A lysine on a loop, beside a stretch of largely nonpolar helical surface, marks the site considered here on a bacterial response regulator transcription factor. The binder is a helical miniprotein of 66 residues. All structures and outcomes come from comparing computed models, and none is measured.

Target sequence: MIRVFLADDHAVVRRGIQSLLETTGEMTVIATASDGREVLQSPLLAACEVLVLDLSLPRVSGSEVLRQVHARLPALPVLILSMYPEDQHGLHLLREGAAAYLSKDRSPEELIAAIRALARGERYLTDLIAGKALHDHDRAGPPHERLTAREHQVFLLIIQGRTVAEIAAELDLHSSTVSNNLRQIKAKLGACSLGELVGYAHRAGLAG

Starting binder: MSERQRRKLSRLLRELREELERYRREGVSRSELKDVIFLLKFLIRYSPEHREEARRLLREAERMLR

Predicted structure:
Amino acid sequence: MIRVFLADDHAVVRRGIQSLLETTGEMTVIATASDGREVLQSPLLAACEVLVLDLSLPRVSGSEVLRQVHARLPALPVLILSMYPEDQHGLHLLREGAAAYLSKDRSPEELIAAIRALARGERYLTDLIAGKALHDHDRAGPPHERLTAREHQVFLLIIQGRTVAEIAAELDLHSSTVSNNLRQIKAKLGACSLGELVGYAHRAGLAG
Amino acid sequence: MSERQRRKLSRLLRELREELERYRREGVSRSELKDVIFLLKFLIRYSPEHREEARRLLREAERMLR
Repeated sequence: MIRVFLADDHAVVRRGIQSLLETTGEMTVIATASDGREVLQSPLLAACEVLVLDLSLPRVSGSEVLRQVHARLPALPVLILSMYPEDQHGLHLLREGAAAYLSKDRSPEELIAAIRALARGERYLTDLIAGKALHDHDRAGPPHERLTAREHQVFLLIIQGRTVAEIAAELDLHSSTVSNNLRQIKAKLGACSLGELVGYAHRAGLAG
Repeated sequence: MSERQRRKLSRLLRELREELERYRREGVSRSELKDVIFLLKFLIRYSPEHREEARRLLREAERMLR
């Protein structure tokens, strides 16, 4: 039985994915968490073979959870399961140590296949992420790929029109922390204003 | 499939139906709706006895997403 730790803040999703994995007869969910601090504080974290991790966790974000888990337990594969498309976050999180990134638009069969692969010590890359990885390997990365995971979250929200206060509330951060992230984003992308950030996003193909 | 697993899938389907009813009354985020869609696809694939209702609910959820 593959021992899975499941972290997602939606109770129906946690119960549903647990039921999905149990129907295989080869996987069991040994622990669940509804926020990132619960993951990091769980005594069962070292006992699982795969961590299935949602990015949008309250308290400690999924990307920060990934960073800390990978640092503490480098042999534990982390599968990111996210509502966000793979081409927005996937490569960055794989570079930070995730063993897989799957959009929730993917099929349930792909989640099961990814967990099997990770439990065997293999990587699981979708075609979209594998193609993007090969492209970025062949050239110096664009400036927005130098953003930290937190800075990247803030960047995507700010270009969607969210205010600093809304971003702070959504990410469970102080507004001063969001303002500091925004300052770093501007510096890294060479932008002096929100308008220049939005312009960068359009030129880089990150905004519709 | 065991009787326990069958009961768990039946409960899941009821919960998903209730979530969609709540969404109709109160509105829903795209994230929550995508979660329900993901789980309905699971039921369609792995639960023959729930497949027809899960397909009905999936079509309903997809209409809300538009």

Each variant adds swaps to the template, the best binder so far, which stays in place unless a variant improves on it.

What does Asp35Tyr do in the binder's second helix? Predicted binding is greatly reduced. The aspartate forms a salt bridge with the target's Lys104, hydrogen-bonds to its His10 and touches its Val13. With tyrosine the complex cannot be modelled reliably, perhaps because the ring is too large for this spot.

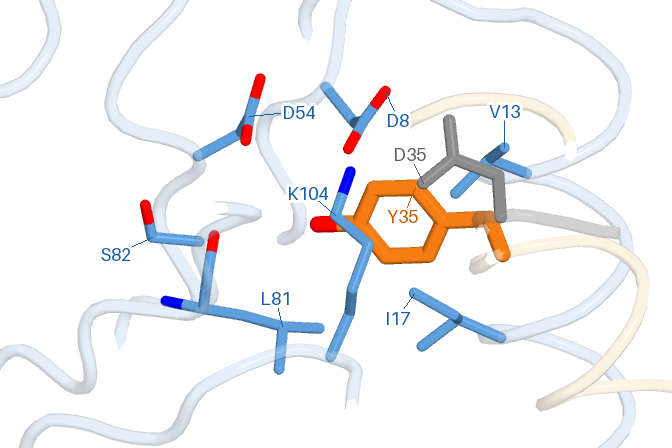
Asp35Tyr near the target's Val13 and Lys104, with the old side chain gray, the new one orange and target residues blue. Only one of the repeated predictions is pictured each time, with dashes for its possible hydrogen bonds; a bond that most other predictions lack is treated as absent in the text.

How do Glu15Tyr, in the first helix, and Phe42Asp, in the second, fare together? The variant is a far poorer predicted binder, with no dependable placement. Glu15 pairs with the target's Arg15, and Phe42 rests on its Leu20 and Pro108. Losing the salt bridge or putting charge against nonpolar surface could each be responsible.

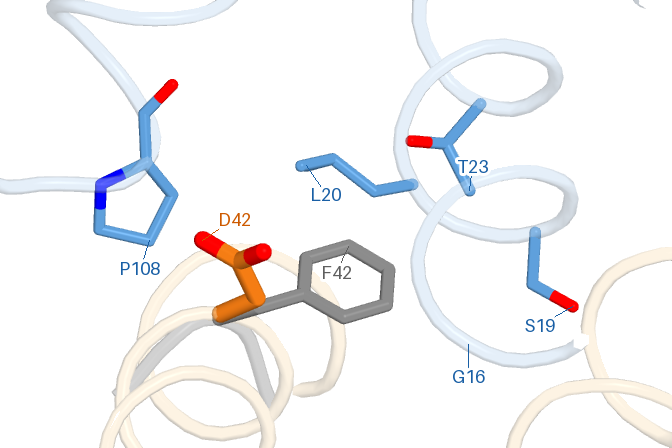
Phe42Asp, overlaid on the earlier pose, near the target's Leu20 and Pro108.

What about Leu9Ala with Phe38Tyr? Predicted binding is reduced. Leu9, in the first helix, only grazes the target's Ser19, and alanine makes no lasting contact. Tyrosine keeps Phe38's contacts with the target's Ile17 and Lys104 but loses Pro108 and Leu111. Its hydroxyl may suit this greasy pocket poorly, though neither swap is tested alone.

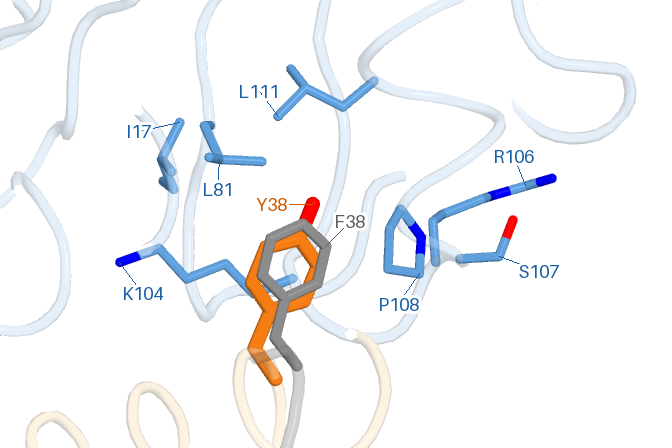
Phe38Tyr among the target's Ile17, Lys104, Pro108 and Leu111.

What follows from Lys34Arg and Arg45Thr, both in the second helix? Predicted binding is about the same. Arginine preserves Lys34's salt bridge to the target's Asp105. Threonine gives up Arg45's bridge to the target's Glu109, which suggests that this pairing is dispensable.

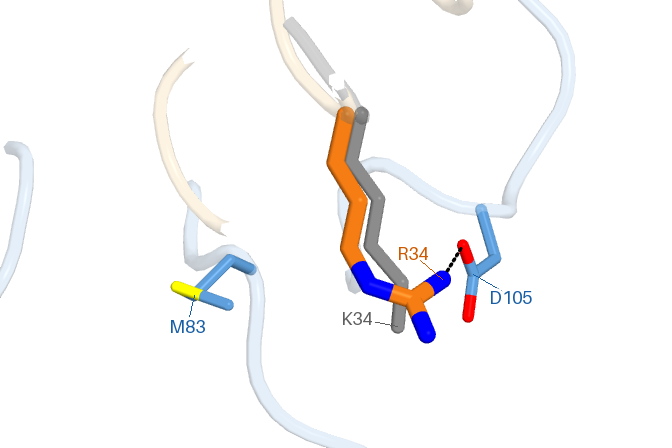
Lys34Arg beside the target's Met83 and Asp105.

And Leu12Glu with Glu32Tyr? Predicted binding is sharply reduced. Leu12 lies over the target's Gly16; glutamate stays there and reaches the target's Arg15 without forming a salt bridge. Tyrosine touches the target's His10, as Glu32 does, while binder Leu39 loses the target's Val12. A carboxylate pressed against the target's helix is a plausible cause.

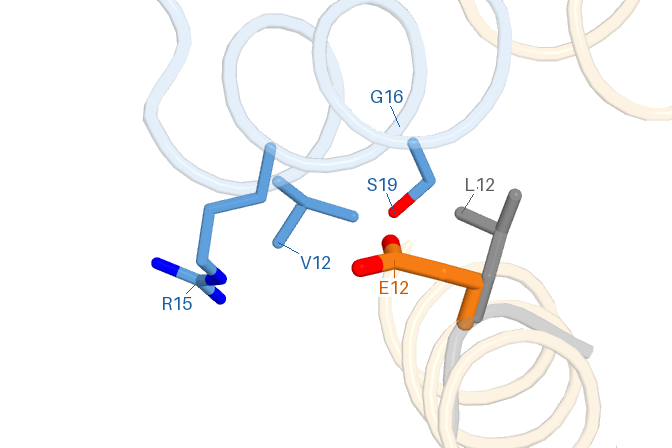
Leu12Glu near the target's Val12, Arg15 and Gly16.

Where do Gln5Arg and Ser31Leu lead? Predicted binding is essentially unchanged. Arginine trades Gln5's hydrogen bond to the backbone of the target's Glu22 for contact with its Thr23. Leucine touches the target's His10 and Val12, where serine touches its Met83. Binder Asp35 loses its hydrogen bond, and gains and losses may simply cancel.

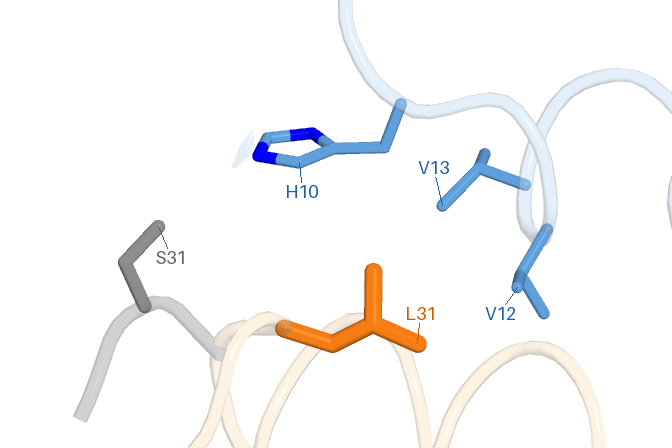
Ser31Leu near the target's His10 and Val12, with the old binder overlaid on the new pose.

What happens with Gln5His and Phe42Gln? This is a much poorer predicted binder. Histidine keeps the backbone hydrogen bond and adds the target's Thr23. Glutamine still meets the target's Leu20 and Pro108, but binder Phe38 loses Pro108 and Leu111, and binder Tyr46 shifts from Leu20 to Pro108. A polar amide may unsettle the whole nonpolar cluster.

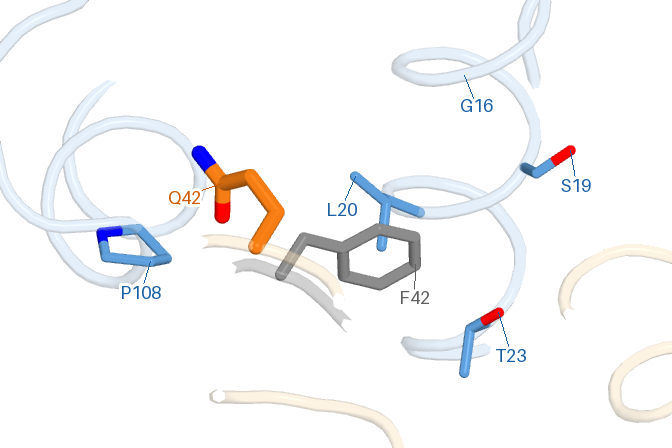
Phe42Gln beside the target's Leu20 and Pro108.

How does the binder take Lys41Tyr with Phe42His? Predicted binding is heavily reduced, and the model finds no trustworthy arrangement. Lys41 only brushes the target's Asp105 and Pro108. Histidine is more polar than phenylalanine, so a ring alone may not satisfy position 42, although the tyrosine could share the blame.

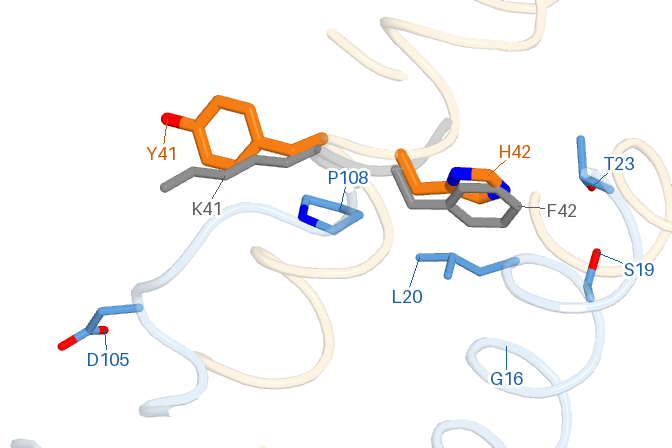
Phe42His and Lys41Tyr near the target's Leu20, Asp105 and Pro108.

What comes of Glu15His and Tyr46Gly? The pair makes a far poorer predicted binder. The salt bridge to the target's Arg15 disappears, as does the tyrosine's cover over its Leu20 and Glu109, and neither new residue holds a contact. Glycine may also loosen the second helix.

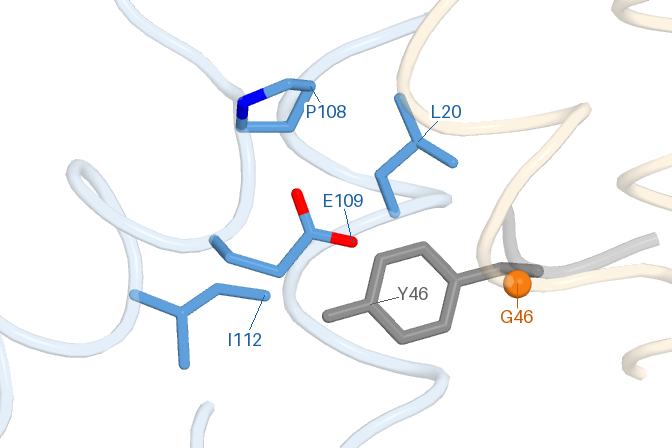
Tyr46Gly near the target's Leu20 and Glu109.

What is the effect of Asp35Asn? Predicted binding is roughly unchanged. Asparagine loses the bond to the target's His10 but still touches its Val13 and Lys104, with a hydrogen bond replacing the salt bridge. A compact polar partner for the lysine seems sufficient, even without charge.

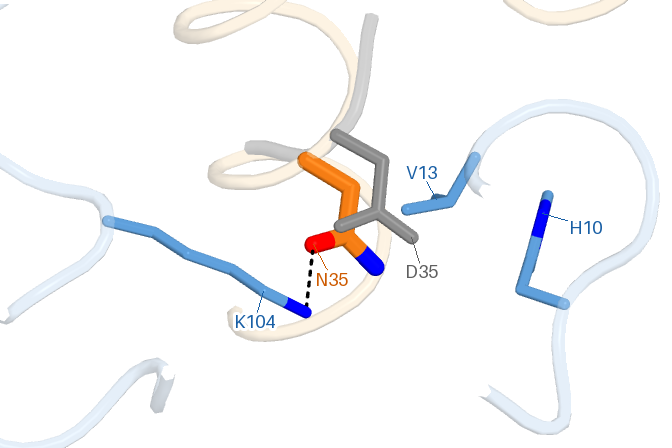
Asp35Asn among the target's His10, Val13 and Lys104.

What do Lys8Asn and Glu19Met do in the first helix? The variant is a better predicted binder and becomes the template. Asparagine drops the salt bridge to the target's Glu22 and just skims its Ser19. Methionine keeps glutamate's contact with the target's Val12 and adds its His10. A nonpolar chain probably suits valine better, though the credit cannot be divided.

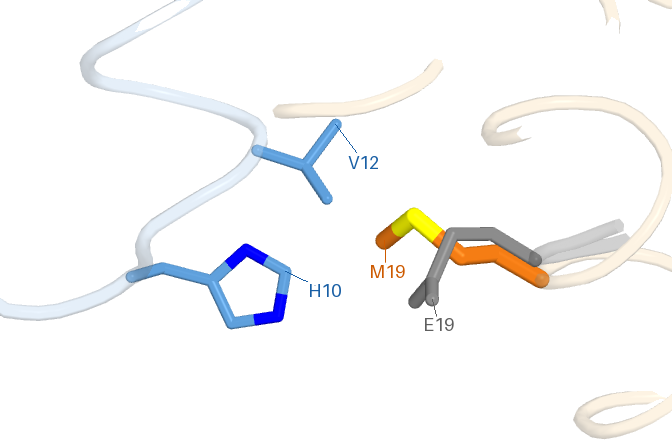
Glu19Met beside the target's His10 and Val12.

How does Asp35His fare? Predicted binding is reduced. Histidine still touches the target's Val13 and Lys104 and adds its His10 and Met83, but a hydrogen bond replaces the salt bridge to Lys104. Asparagine tolerates that exchange, so bulk may matter more than charge here.

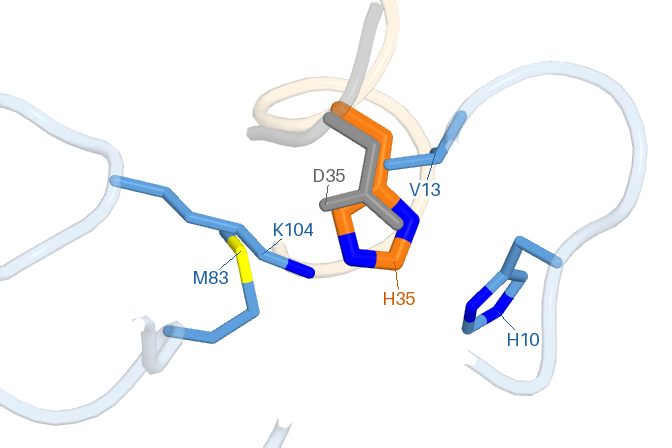
Asp35His among the target's His10, Val13, Met83 and Lys104.

What about Val28Gly with Phe42Ile? Predicted binding is improved, and both swaps join the template. Position 28 sits in a loop, with no lasting target contact either way. Isoleucine lets go of the target's Ser19 but keeps its Leu20 and Pro108. A smaller hydrophobic group may fit more neatly, or glycine may ease the loop; the contacts do not say which.

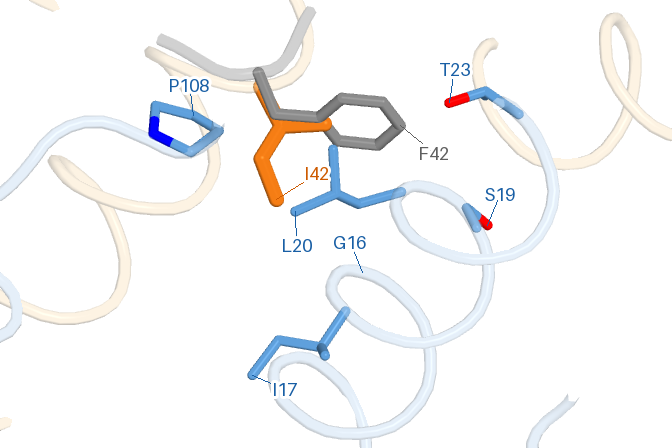
Phe42Ile near the target's Ser19, Leu20 and Pro108.

What results from Leu9His and Leu39Phe? Predicted binding is greatly reduced, and the binder's position becomes uncertain. Leu9 hardly meets the target's Ser19, whereas Leu39 nestles against its Val12, Val13 and Gly16. A ring may crowd that close fit, though histidine's part is unknown.

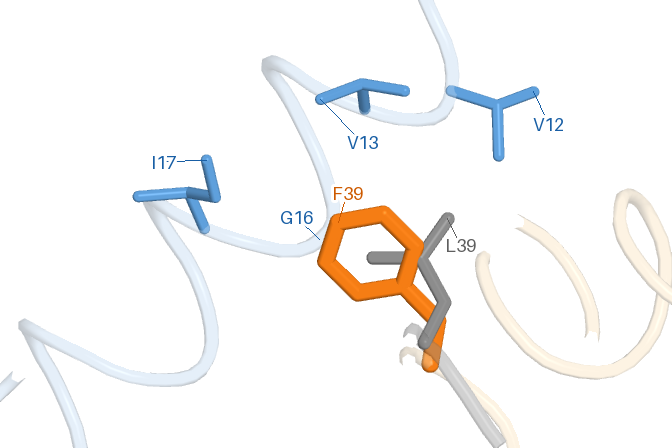
Leu39Phe against the target's Val12, Val13, Gly16 and Ile17.

And Leu9Phe? It gives a better predicted binder and is carried forward. Phenylalanine lies against the target's Ser19 and Thr23, where leucine scarcely reaches the serine, and binder Tyr46 also gains Thr23. The larger nonpolar side chain appears to fill out this edge of the interface.

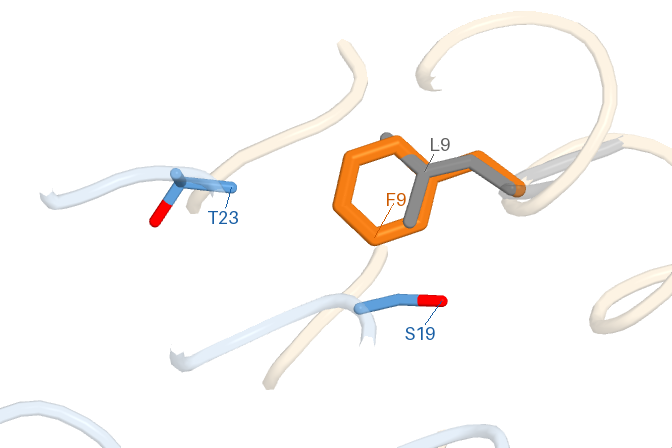
Leu9Phe beside the target's Ser19 and Thr23.

What happens when Asp35His comes with Leu58Lys? Predicted binding is about level. Histidine again swaps the salt bridge to the target's Lys104 for a hydrogen bond and reaches its Met83, while binder Lys41 gains a bond to the backbone of the target's Arg106. Position 58, in the third helix, stays clear of the target. The cost of histidine evidently depends on context, for reasons the contacts leave unclear.

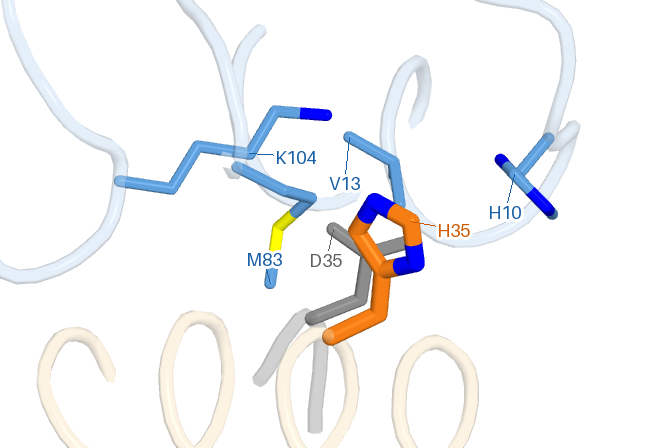
Asp35His near the target's Val13, Met83 and Lys104.

The best design carries Lys8Asn, Leu9Phe, Glu19Met, Val28Gly and Phe42Ile. It is a far better predicted binder than the start, with a confidently modelled interface.

Final binder: MSERQRRNFSRLLRELREMLERYRREGGSRSELKDVIFLLKILIRYSPEHREEARRLLREAERMLR

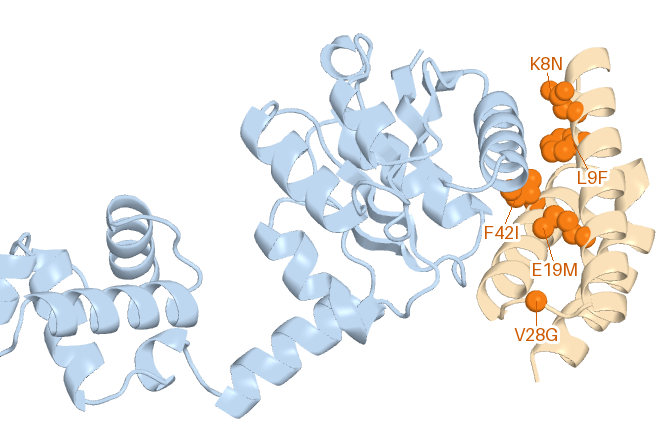
The final complex, with the target pale blue, the binder pale orange and side chains that differ from the start as orange spheres.

The predictions favor a nonpolar core on the binder: Leu12 and Leu39 over the target's Gly16, Phe38 against its Ile17 and Lys104, and Ile42 and Tyr46 on its Leu20. At the edges they favor Phe9 on the target's Ser19 and Thr23, and probably Met19 on its Val12. Position 35 does most consistently with a small polar partner for the target's Lys104, and Glu15 seems worth keeping opposite its Arg15, while the bridges to its Glu22 and Glu109 look expendable. They argue against tyrosine at 35 and, on the weaker evidence of paired swaps, against polar residues at 42, charge at 12, a hydroxyl at 38, a ring at 39 and glycine at 46.